# Editing a minibinder against a Menderavirus cytidyltransferase-like protein

The target is the cytidyltransferase-like domain-containing protein from Menderavirus.

Target sequence: MNILFPGRFQPIHKGHIHTFNELSKKGKVHIAVIRGAVTSRNLKLNPFSEDQQLDLIQDALPDVEPIIFANGYLPDILEWYKNHGIKIDAIACGSDRINTYAAQLARGGVSDVVIYPVKRLGSATEVRRHLAEDNRLLFQASMPESLHGWYKILKRTVDESDGNIE

Starting binder: QEYEKADLSPEERAEVLEMARRMLEEGAGELPNLSEDERRHERIARALVRDYLPEGAGDEPTKEQLMKGLLRLISDLELEADDDQ

Co-folded model of the target and the binder:
């Protein structure tokens, strides 16, 4: 069973790790990092580079090879995996997005993929806020231990996206 | 010029998202009776959709190419609003 776990991961955090671990009990989890061609230009919401996102995910989940996509249109992502020999059977989805994901699948003529509702845990917005506010303790509370050493690098990236540092 | 494509306020993004949805419902055809603000949002959506057109699309994409581009643009704008996943 192959499970798609799509998200922005700006950055990956404890909530994502918990969800990944729960999904891994059901099947092989494929992380799809969405870097929308238009929206990734909004550095306040997407400050971390492609390389940073991949490195963070691999440091937190060393057995995973995340794949970057230029948009979150699920039928396109499913086609990419199919063309690479992987049949996705399920998609992890926050409860507030079930109707959105179902509509994309229906529009794309996809009928053989189940939507797996997952509980939203943690907040990437809050992690970025802790970095901006120089709150190391709350950053560490939000991040797996393997990523605690990233604090200074990620804080500098967030500060640069706000125009606070040259 | 190109800066306008990248930097929508949250309020403008919501309006552009709604306009993109309307364009998709009408099969990427011309929308009648748009207000000045709605025409502006349509122009923005048409500019943004160019980054999502299928491979091989030129300066004058077909309706099918525009429909695919709109689906991709809508998905991107919807995902940006969903920051906590």
């Amino acid at each position: 069973m192959n499970i798609l776990f799509p998200g922005r991961f700006q950055p990956i955090h404890k909530g994502h790790i918990h969800t990944f671990n729960e999904l891994s009990k059901k099947g092989k989890v494929h992380i799809a990092v969405i870097r929308g061609a238009v929206t990734s230009r909004n550095l306040k919401l997407n400050p971390f580079s492609e390389d940073q996102q991949l490195d963070l995910i691999q440091d937190a989940l060393p057995d995973v090879e995340p794949i970057i996509f230029a948009n979150g249109y699920l039928p396109d992502i499913l086609e990419w995996y199919k063309n690479h020999g992987i049949k996705i059977d399920a998609i992890a989805c926050g409860s507030d997005r079930i109707n959105t994901y179902a509509a994309q699948l229906a529009r794309g003529g996809v009928s053989d993929v189940v939507i797996y509702p997952v509980k939203r845990l943690g907040s990437a917005t809050e992690v970025r806020r802790h970095l901006a506010e120089d709150n190391r303790l709350l950053f560490q509370a939000s991040m797996p231990e393997s990523l605690h050493g990233w604090y200074k690098i990620l804080k500098r990236t967030v500060d640069e996206s706000d125009g606070n540092i040259e | 010029q190109e800066y306008e494509k990248a930097d929508l306020s949250p309020e403008e993004r919501a309006e552009v998202l709604e306009m993109a949805r309307r364009m998709l419902e009408e099969g990427a055809g011309e929308l009648p009776n748009l207000s000045e603000d709605e025409r502006r949002h349509e122009r923005i959506a048409r500019a943004l959709v160019r980054d999502y057109l299928p491979e091989g699309a030129g300066d004058e994409p077909t309706k099918e190419q525009l429909m695919k581009g709109l689906l991709r643009l809508i998905s991107d704008l919807e995902l940006e609003a969903d920051d906590d996943q």

All structures here are computer models, and every effect on binding is predicted from them rather than measured.

## Round 1: Asp76Ser

Problem: What happens when the binder's Asp76, in helix 3, shrinks to serine?

Solution: The edit is predicted to weaken binding, so the start remains the current lead. Aspartate touches target Gly36 and hydrogen-bonds to Thr39, whereas serine turns to target Asn71 and the Gly72 backbone. It may be too small to fill this spot.

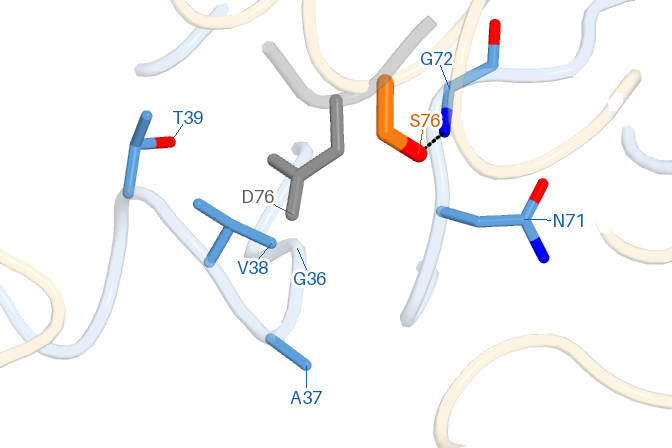
Asp76Ser, with the old side chain gray, the new one orange and target residues, including Gly36, Thr39 and Gly72, blue. Throughout, dashed lines are the polar contacts of just the one model drawn; the text follows the consensus of the predictions, so the two can differ.

## Round 2: Arg72Leu

Problem: Can leucine stand in for Arg72 in the binder's helix 3?

Solution: The swap is predicted to be neutral and is not kept. Leucine loses the salt bridge to target Asp76 but still lies against target Asn71 and Tyr73, suggesting that the bridge is dispensable.

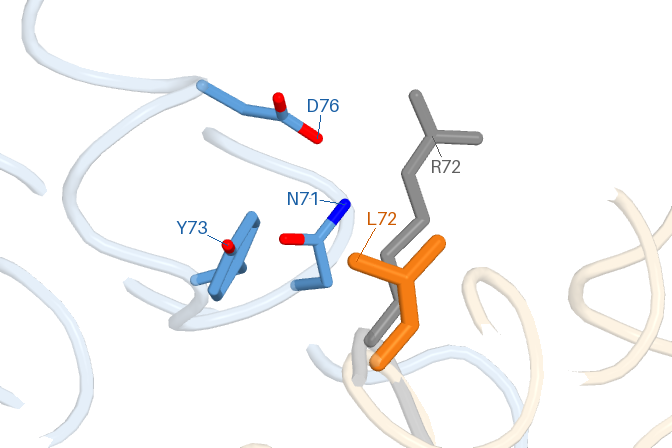
Arg72Leu beside target Asn71, Tyr73 and Asp76.

## Round 3: Asp76Gln

Problem: How does the longer, uncharged glutamine fare at binder position 76?

Solution: It ranks about level, and aspartate stays. Glutamine still reaches target Gly36 but, like serine, gives up the hydrogen bonds to Thr39, so their loss alone probably does not explain serine's result.

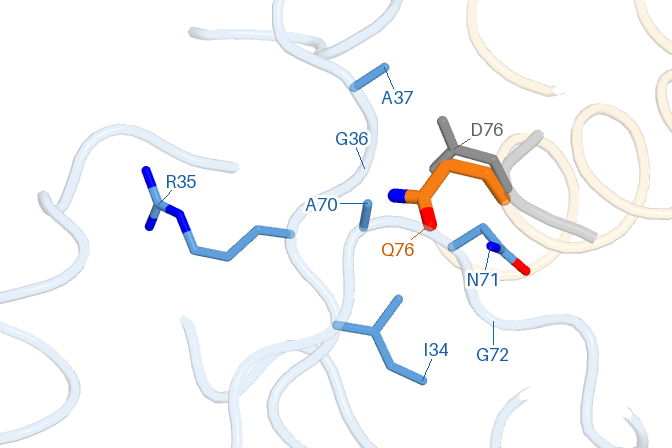
Asp76Gln near target Gly36, Ala37 and Asn71.

## Round 4: Glu80Thr + Gln85Arg

Problem: What follows from a threonine in the binder's helix 3 and an arginine at its C-terminus?

Solution: Predicted binding hardly changes, and neither edit is kept. Glu80 leans on target Thr39 and Leu45, while threonine leaves Leu45 and hydrogen-bonds to Thr39. Binder residue 85 only grazes the target in either form.

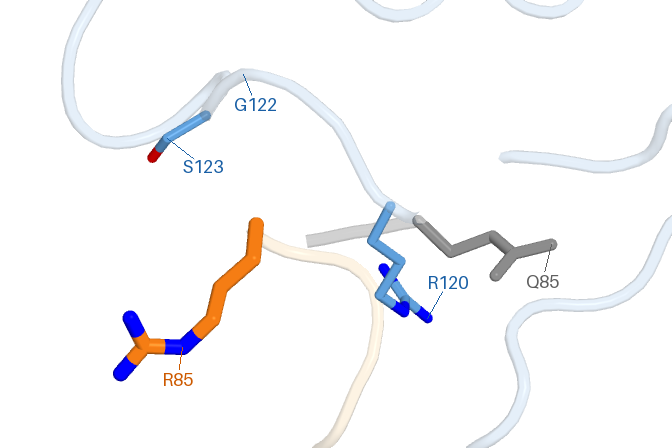
Gln85Arg near target Arg120, Gly122 and Ser123, with the old binder laid onto the new pose.

## Round 5: Leu71Trp + Arg72His

Problem: How do two neighboring aromatic rings affect the binder's helix 3?

Solution: The pair ranks lower and is dropped. The original residues sit against target Asn71, Tyr73 and Arg107. The variant cannot be placed reliably on the target, so contacts cannot show which edit is responsible.

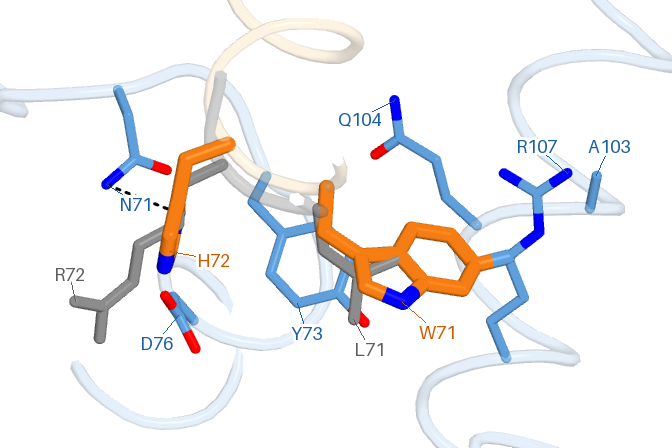
Leu71Trp + Arg72His with target Asn71, Tyr73, Asp76 and Arg107.

## Round 6: Leu71Asp

Problem: What if the binder's hydrophobic Leu71 becomes an acid?

Solution: The variant ranks about the same, so leucine stays. Aspartate keeps contact with target Tyr73 and Arg107 and adds a salt bridge to the latter, which may offset the lost hydrophobic surface.

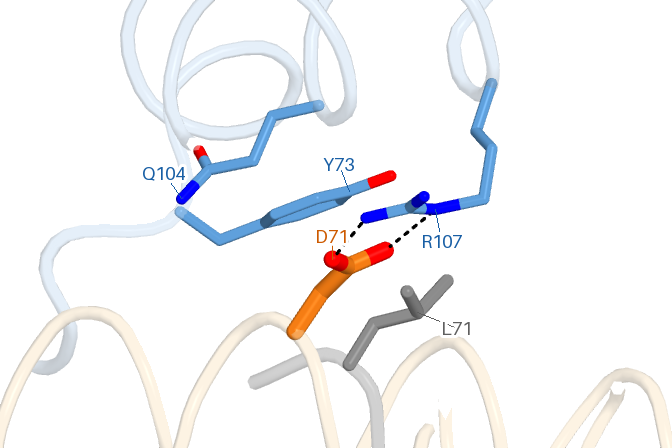
Leu71Asp beside target Tyr73, Gln104 and Arg107.

## Round 7: Met67Arg + Ile74Val

Problem: What comes of adding a positive charge and trimming an isoleucine in the binder's helix 3?

Solution: Together the edits are predicted to strengthen binding, and this design becomes the current lead. Neither original residue has a steady target contact, and of the new ones only Arg67 brushes target Arg107. Binder Ser75 and Asp76 gain hydrogen bonds to the backbone of target Tyr73 and Gly72, respectively, so the effect may be indirect. Neither edit can be credited alone.

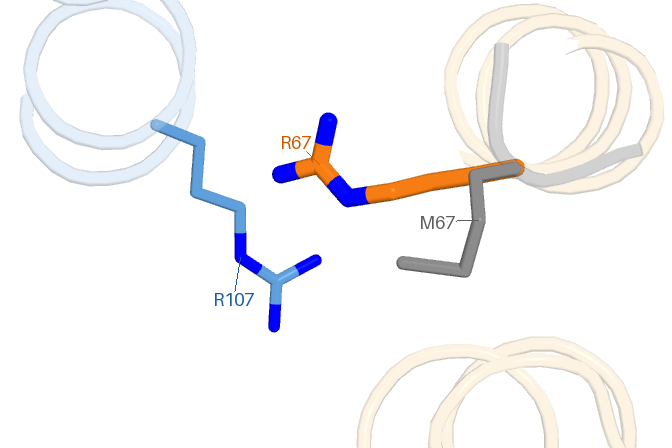
Met67Arg near target Arg107.

## Round 8: Glu80Asp

Problem: Does shortening the binder's Glu80 by one carbon matter?

Solution: The variant is predicted to bind more weakly and is discarded. Aspartate keeps target Thr39 but loses Leu45. Threonine also loses Leu45 in the neutral round 4 pair, so reach alone is an unlikely explanation.

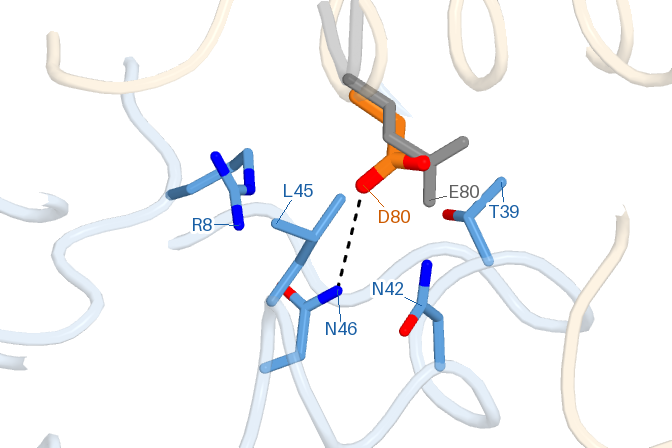
Glu80Asp among target Thr39, Asn42 and Leu45.

## Round 9: Ser75Ala + Leu79Trp

Problem: What happens when the binder's helix 3 loses a hydroxyl and gains a large ring?

Solution: The design ranks higher and becomes the current lead. Leu79 touches target Arg8 and Ile34, while tryptophan spreads across Pro6, Gly7, Ile34, Gly72 and Tyr101 and hydrogen-bonds to the Gly72 backbone. Binder Ala75 stays against target Tyr73 without serine's hydrogen bond. Fuller packing plausibly helps, though the edits are not tested separately.

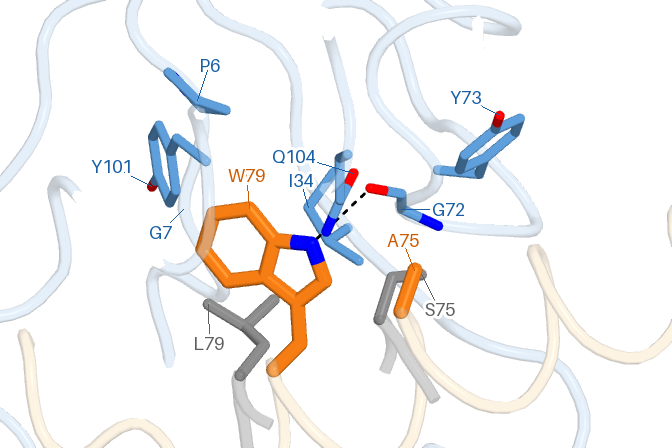
Ser75Ala + Leu79Trp with target Pro6, Ile34, Gly72, Tyr73 and Tyr101.

## Round 10: Glu4Gly + Trp79Glu

Problem: How does the binder fare with glycine in its N-terminal loop and glutamate at position 79?

Solution: The combination is predicted to be deleterious and is not kept. Glu79 contacts only target Arg8 and Ile34, giving up the ring's broad packing and hydrogen bond. That seems the likelier cause, since binder Glu4 merely skims target Arg41, but glycine may contribute.

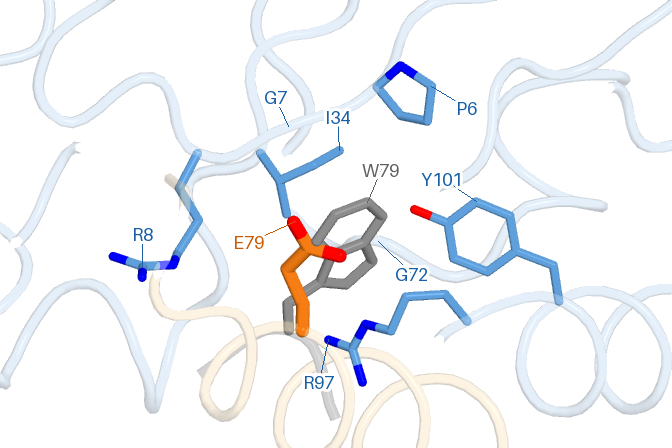
Trp79Glu among target Pro6, Arg8, Ile34 and Tyr101.

## Round 11: Lys5Tyr

Problem: What does tyrosine do in place of Lys5 in the binder's N-terminal loop?

Solution: This variant is predicted to bind more tightly and takes over as the current lead. Lysine has no lasting contact, whereas tyrosine rests on target Val38, Thr39 and Asn42. Its flat ring probably helps by covering more of that surface.

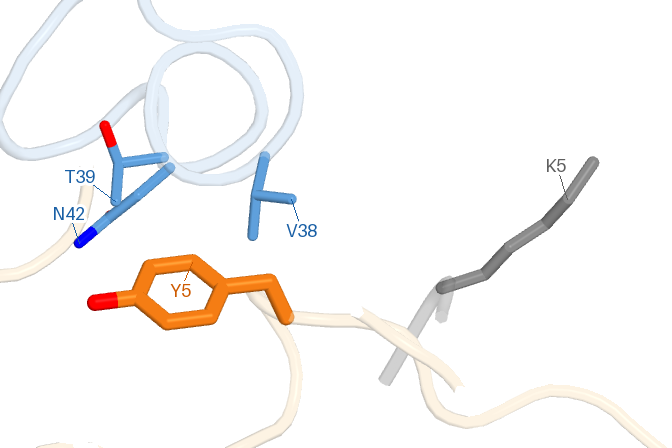
Lys5Tyr with target Val38, Thr39 and Asn42, the old binder overlaid on the new pose.

## Round 12: Leu24Ala

Problem: What is the effect of trimming Leu24 in the binder's helix 1?

Solution: Alanine ranks lower, so leucine stays. Leucine meets target Arg107 and alanine does not, suggesting that a larger nonpolar side chain usefully supports that arginine.

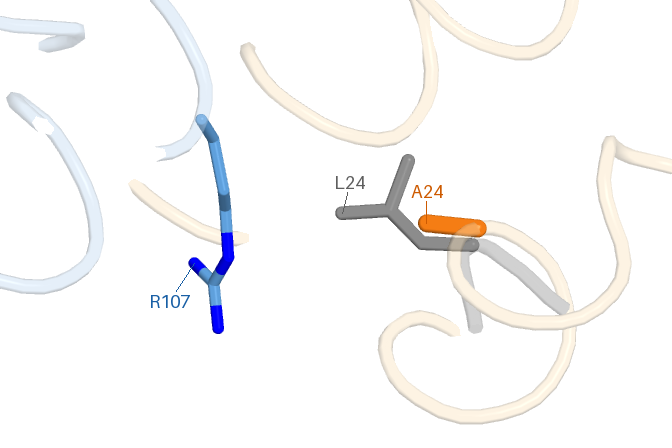
Leu24Ala near target Arg107.

## Round 13: Asp84Ile

Problem: Does a hydrophobic residue at position 84 suit the binder's tail?

Solution: The edit is predicted to be neutral and is set aside. Aspartate's hydrogen bonds with target His16 and Ser123 vanish and isoleucine finds no steady partner, so those bonds may add little.

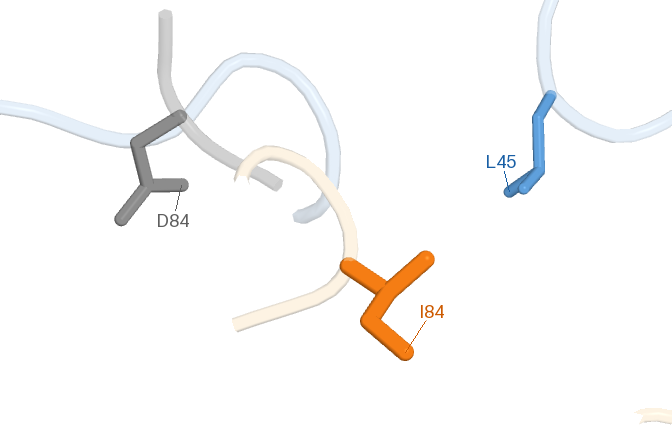
Asp84Ile with target Leu45, the old binder overlaid on the new pose.

## Round 14: Leu48Phe

Problem: What if Leu48 in the binder's helix 2 becomes aromatic?

Solution: The ranking barely moves, and the current lead stands. Both side chains rest on target Val38, and the larger one finds no new partner.

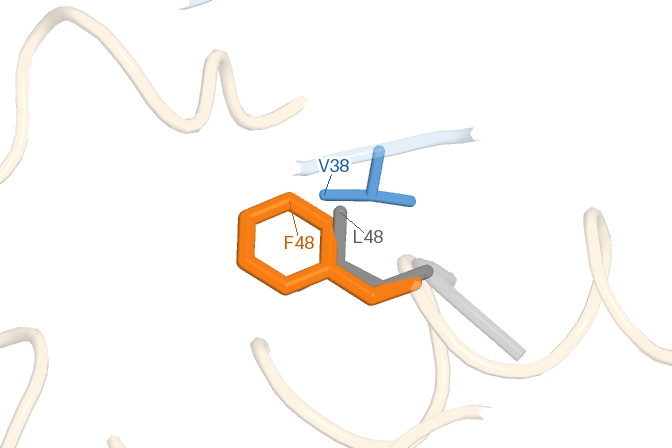
Leu48Phe beside target Val38.

## Round 15: Glu25Ala + Asp51Glu

Problem: What results from removing an acid in the binder's helix 1 and lengthening one in helix 2?

Solution: The pair ranks about level and is not carried forward. Position 25 has no steady target contact either way. Glu51 lies against target Arg41 but essentially repeats aspartate's salt bridge to it and contact with Val38.

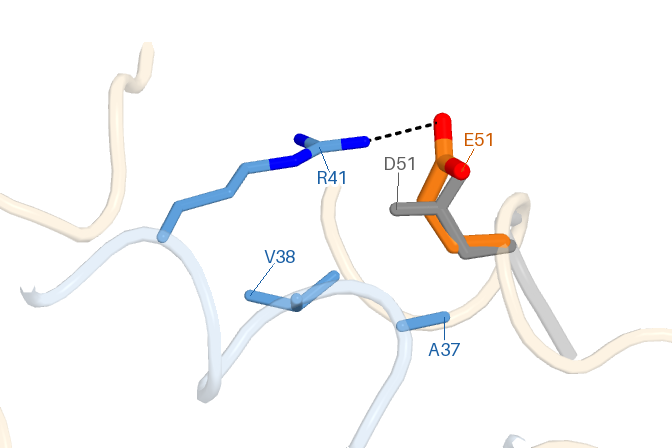
Asp51Glu beside target Ala37, Val38 and Arg41.

## Round 16: Leu77Glu

Problem: How does a charge at position 77 affect the binder's helix 3?

Solution: It is predicted to weaken binding, so leucine stays. Both residues only graze target Thr39, and direct contacts explain little. Binder Leu24 loses target Arg107, hinting that the charge may shift how the binder's helices sit.

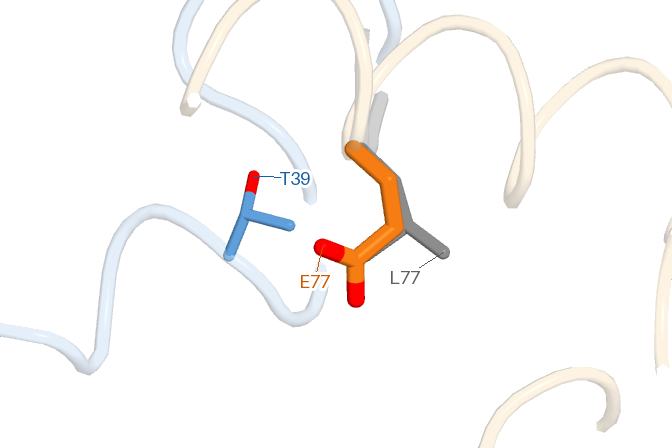
Leu77Glu near target Thr39.

## Round 17: Glu4Asn + Asp82Glu

Problem: What do an amide in the binder's N-terminal loop and a longer acid in its tail change?

Solution: Predicted binding stays about the same, and neither is kept. Asn4 loses a faint contact with target Arg41. Glu82 preserves the salt bridges to target Arg97 and Arg120 and adds a backbone hydrogen bond to Arg97, so either acid appears to fit.

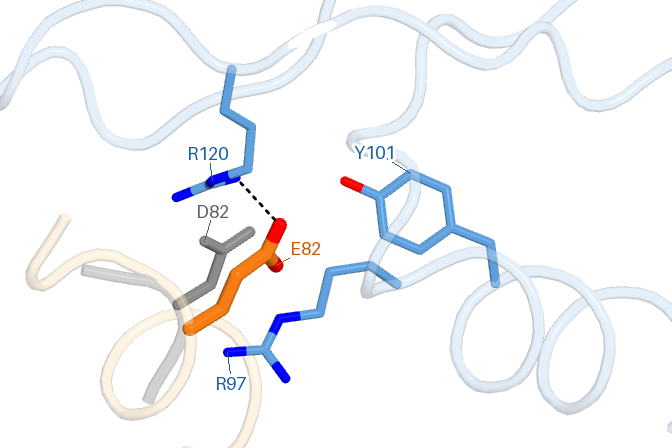
Asp82Glu with target Arg97, Tyr101 and Arg120.

## Lys5Tyr + Met67Arg + Ile74Val + Ser75Ala + Leu79Trp

The best design overall is the one from round 11, which ranks far higher than the start.

Final binder: QEYEYADLSPEERAEVLEMARRMLEEGAGELPNLSEDERRHERIARALVRDYLPEGAGDEPTKEQLRKGLLRLVADLEWEADDDQ

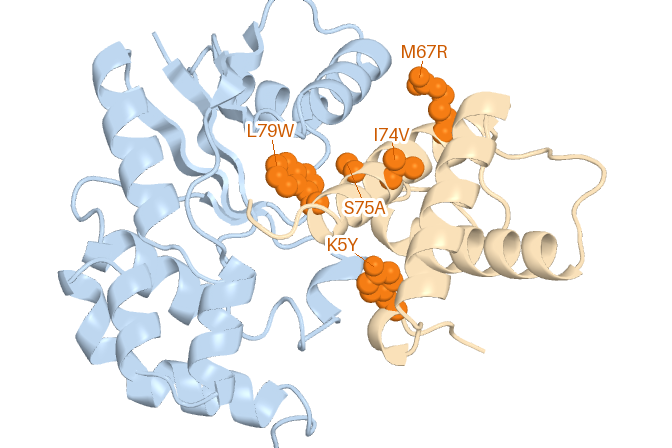
The final complex, with the target pale blue, the binder pale orange and side chains that differ from the start as orange spheres.

## What this target wants from a binder

The predictions favor an interface centered on the binder's helix 3. There, Trp79 fills the space among target Pro6, Ile34, Gly72 and Tyr101, and binder Asp76 hydrogen-bonds to the target backbone from Ala37 to Thr39. On the flanks, they favor aromatic or nonpolar side chains: binder Tyr5, Leu48 and Tyr52 around target Val38, and binder Leu24 against target Arg107. Acids at binder positions 51, 82 and 83 pair with target arginines, though no round removes those charges. Binder Arg67 with Val74, and Ala75 with Trp79, are predicted to be beneficial as pairs.

In the binder, the predictions disfavor alanine at 24, serine at 76, glutamate at 77 and aspartate at 80, along with Trp71 combined with His72 and Glu79 combined with Gly4.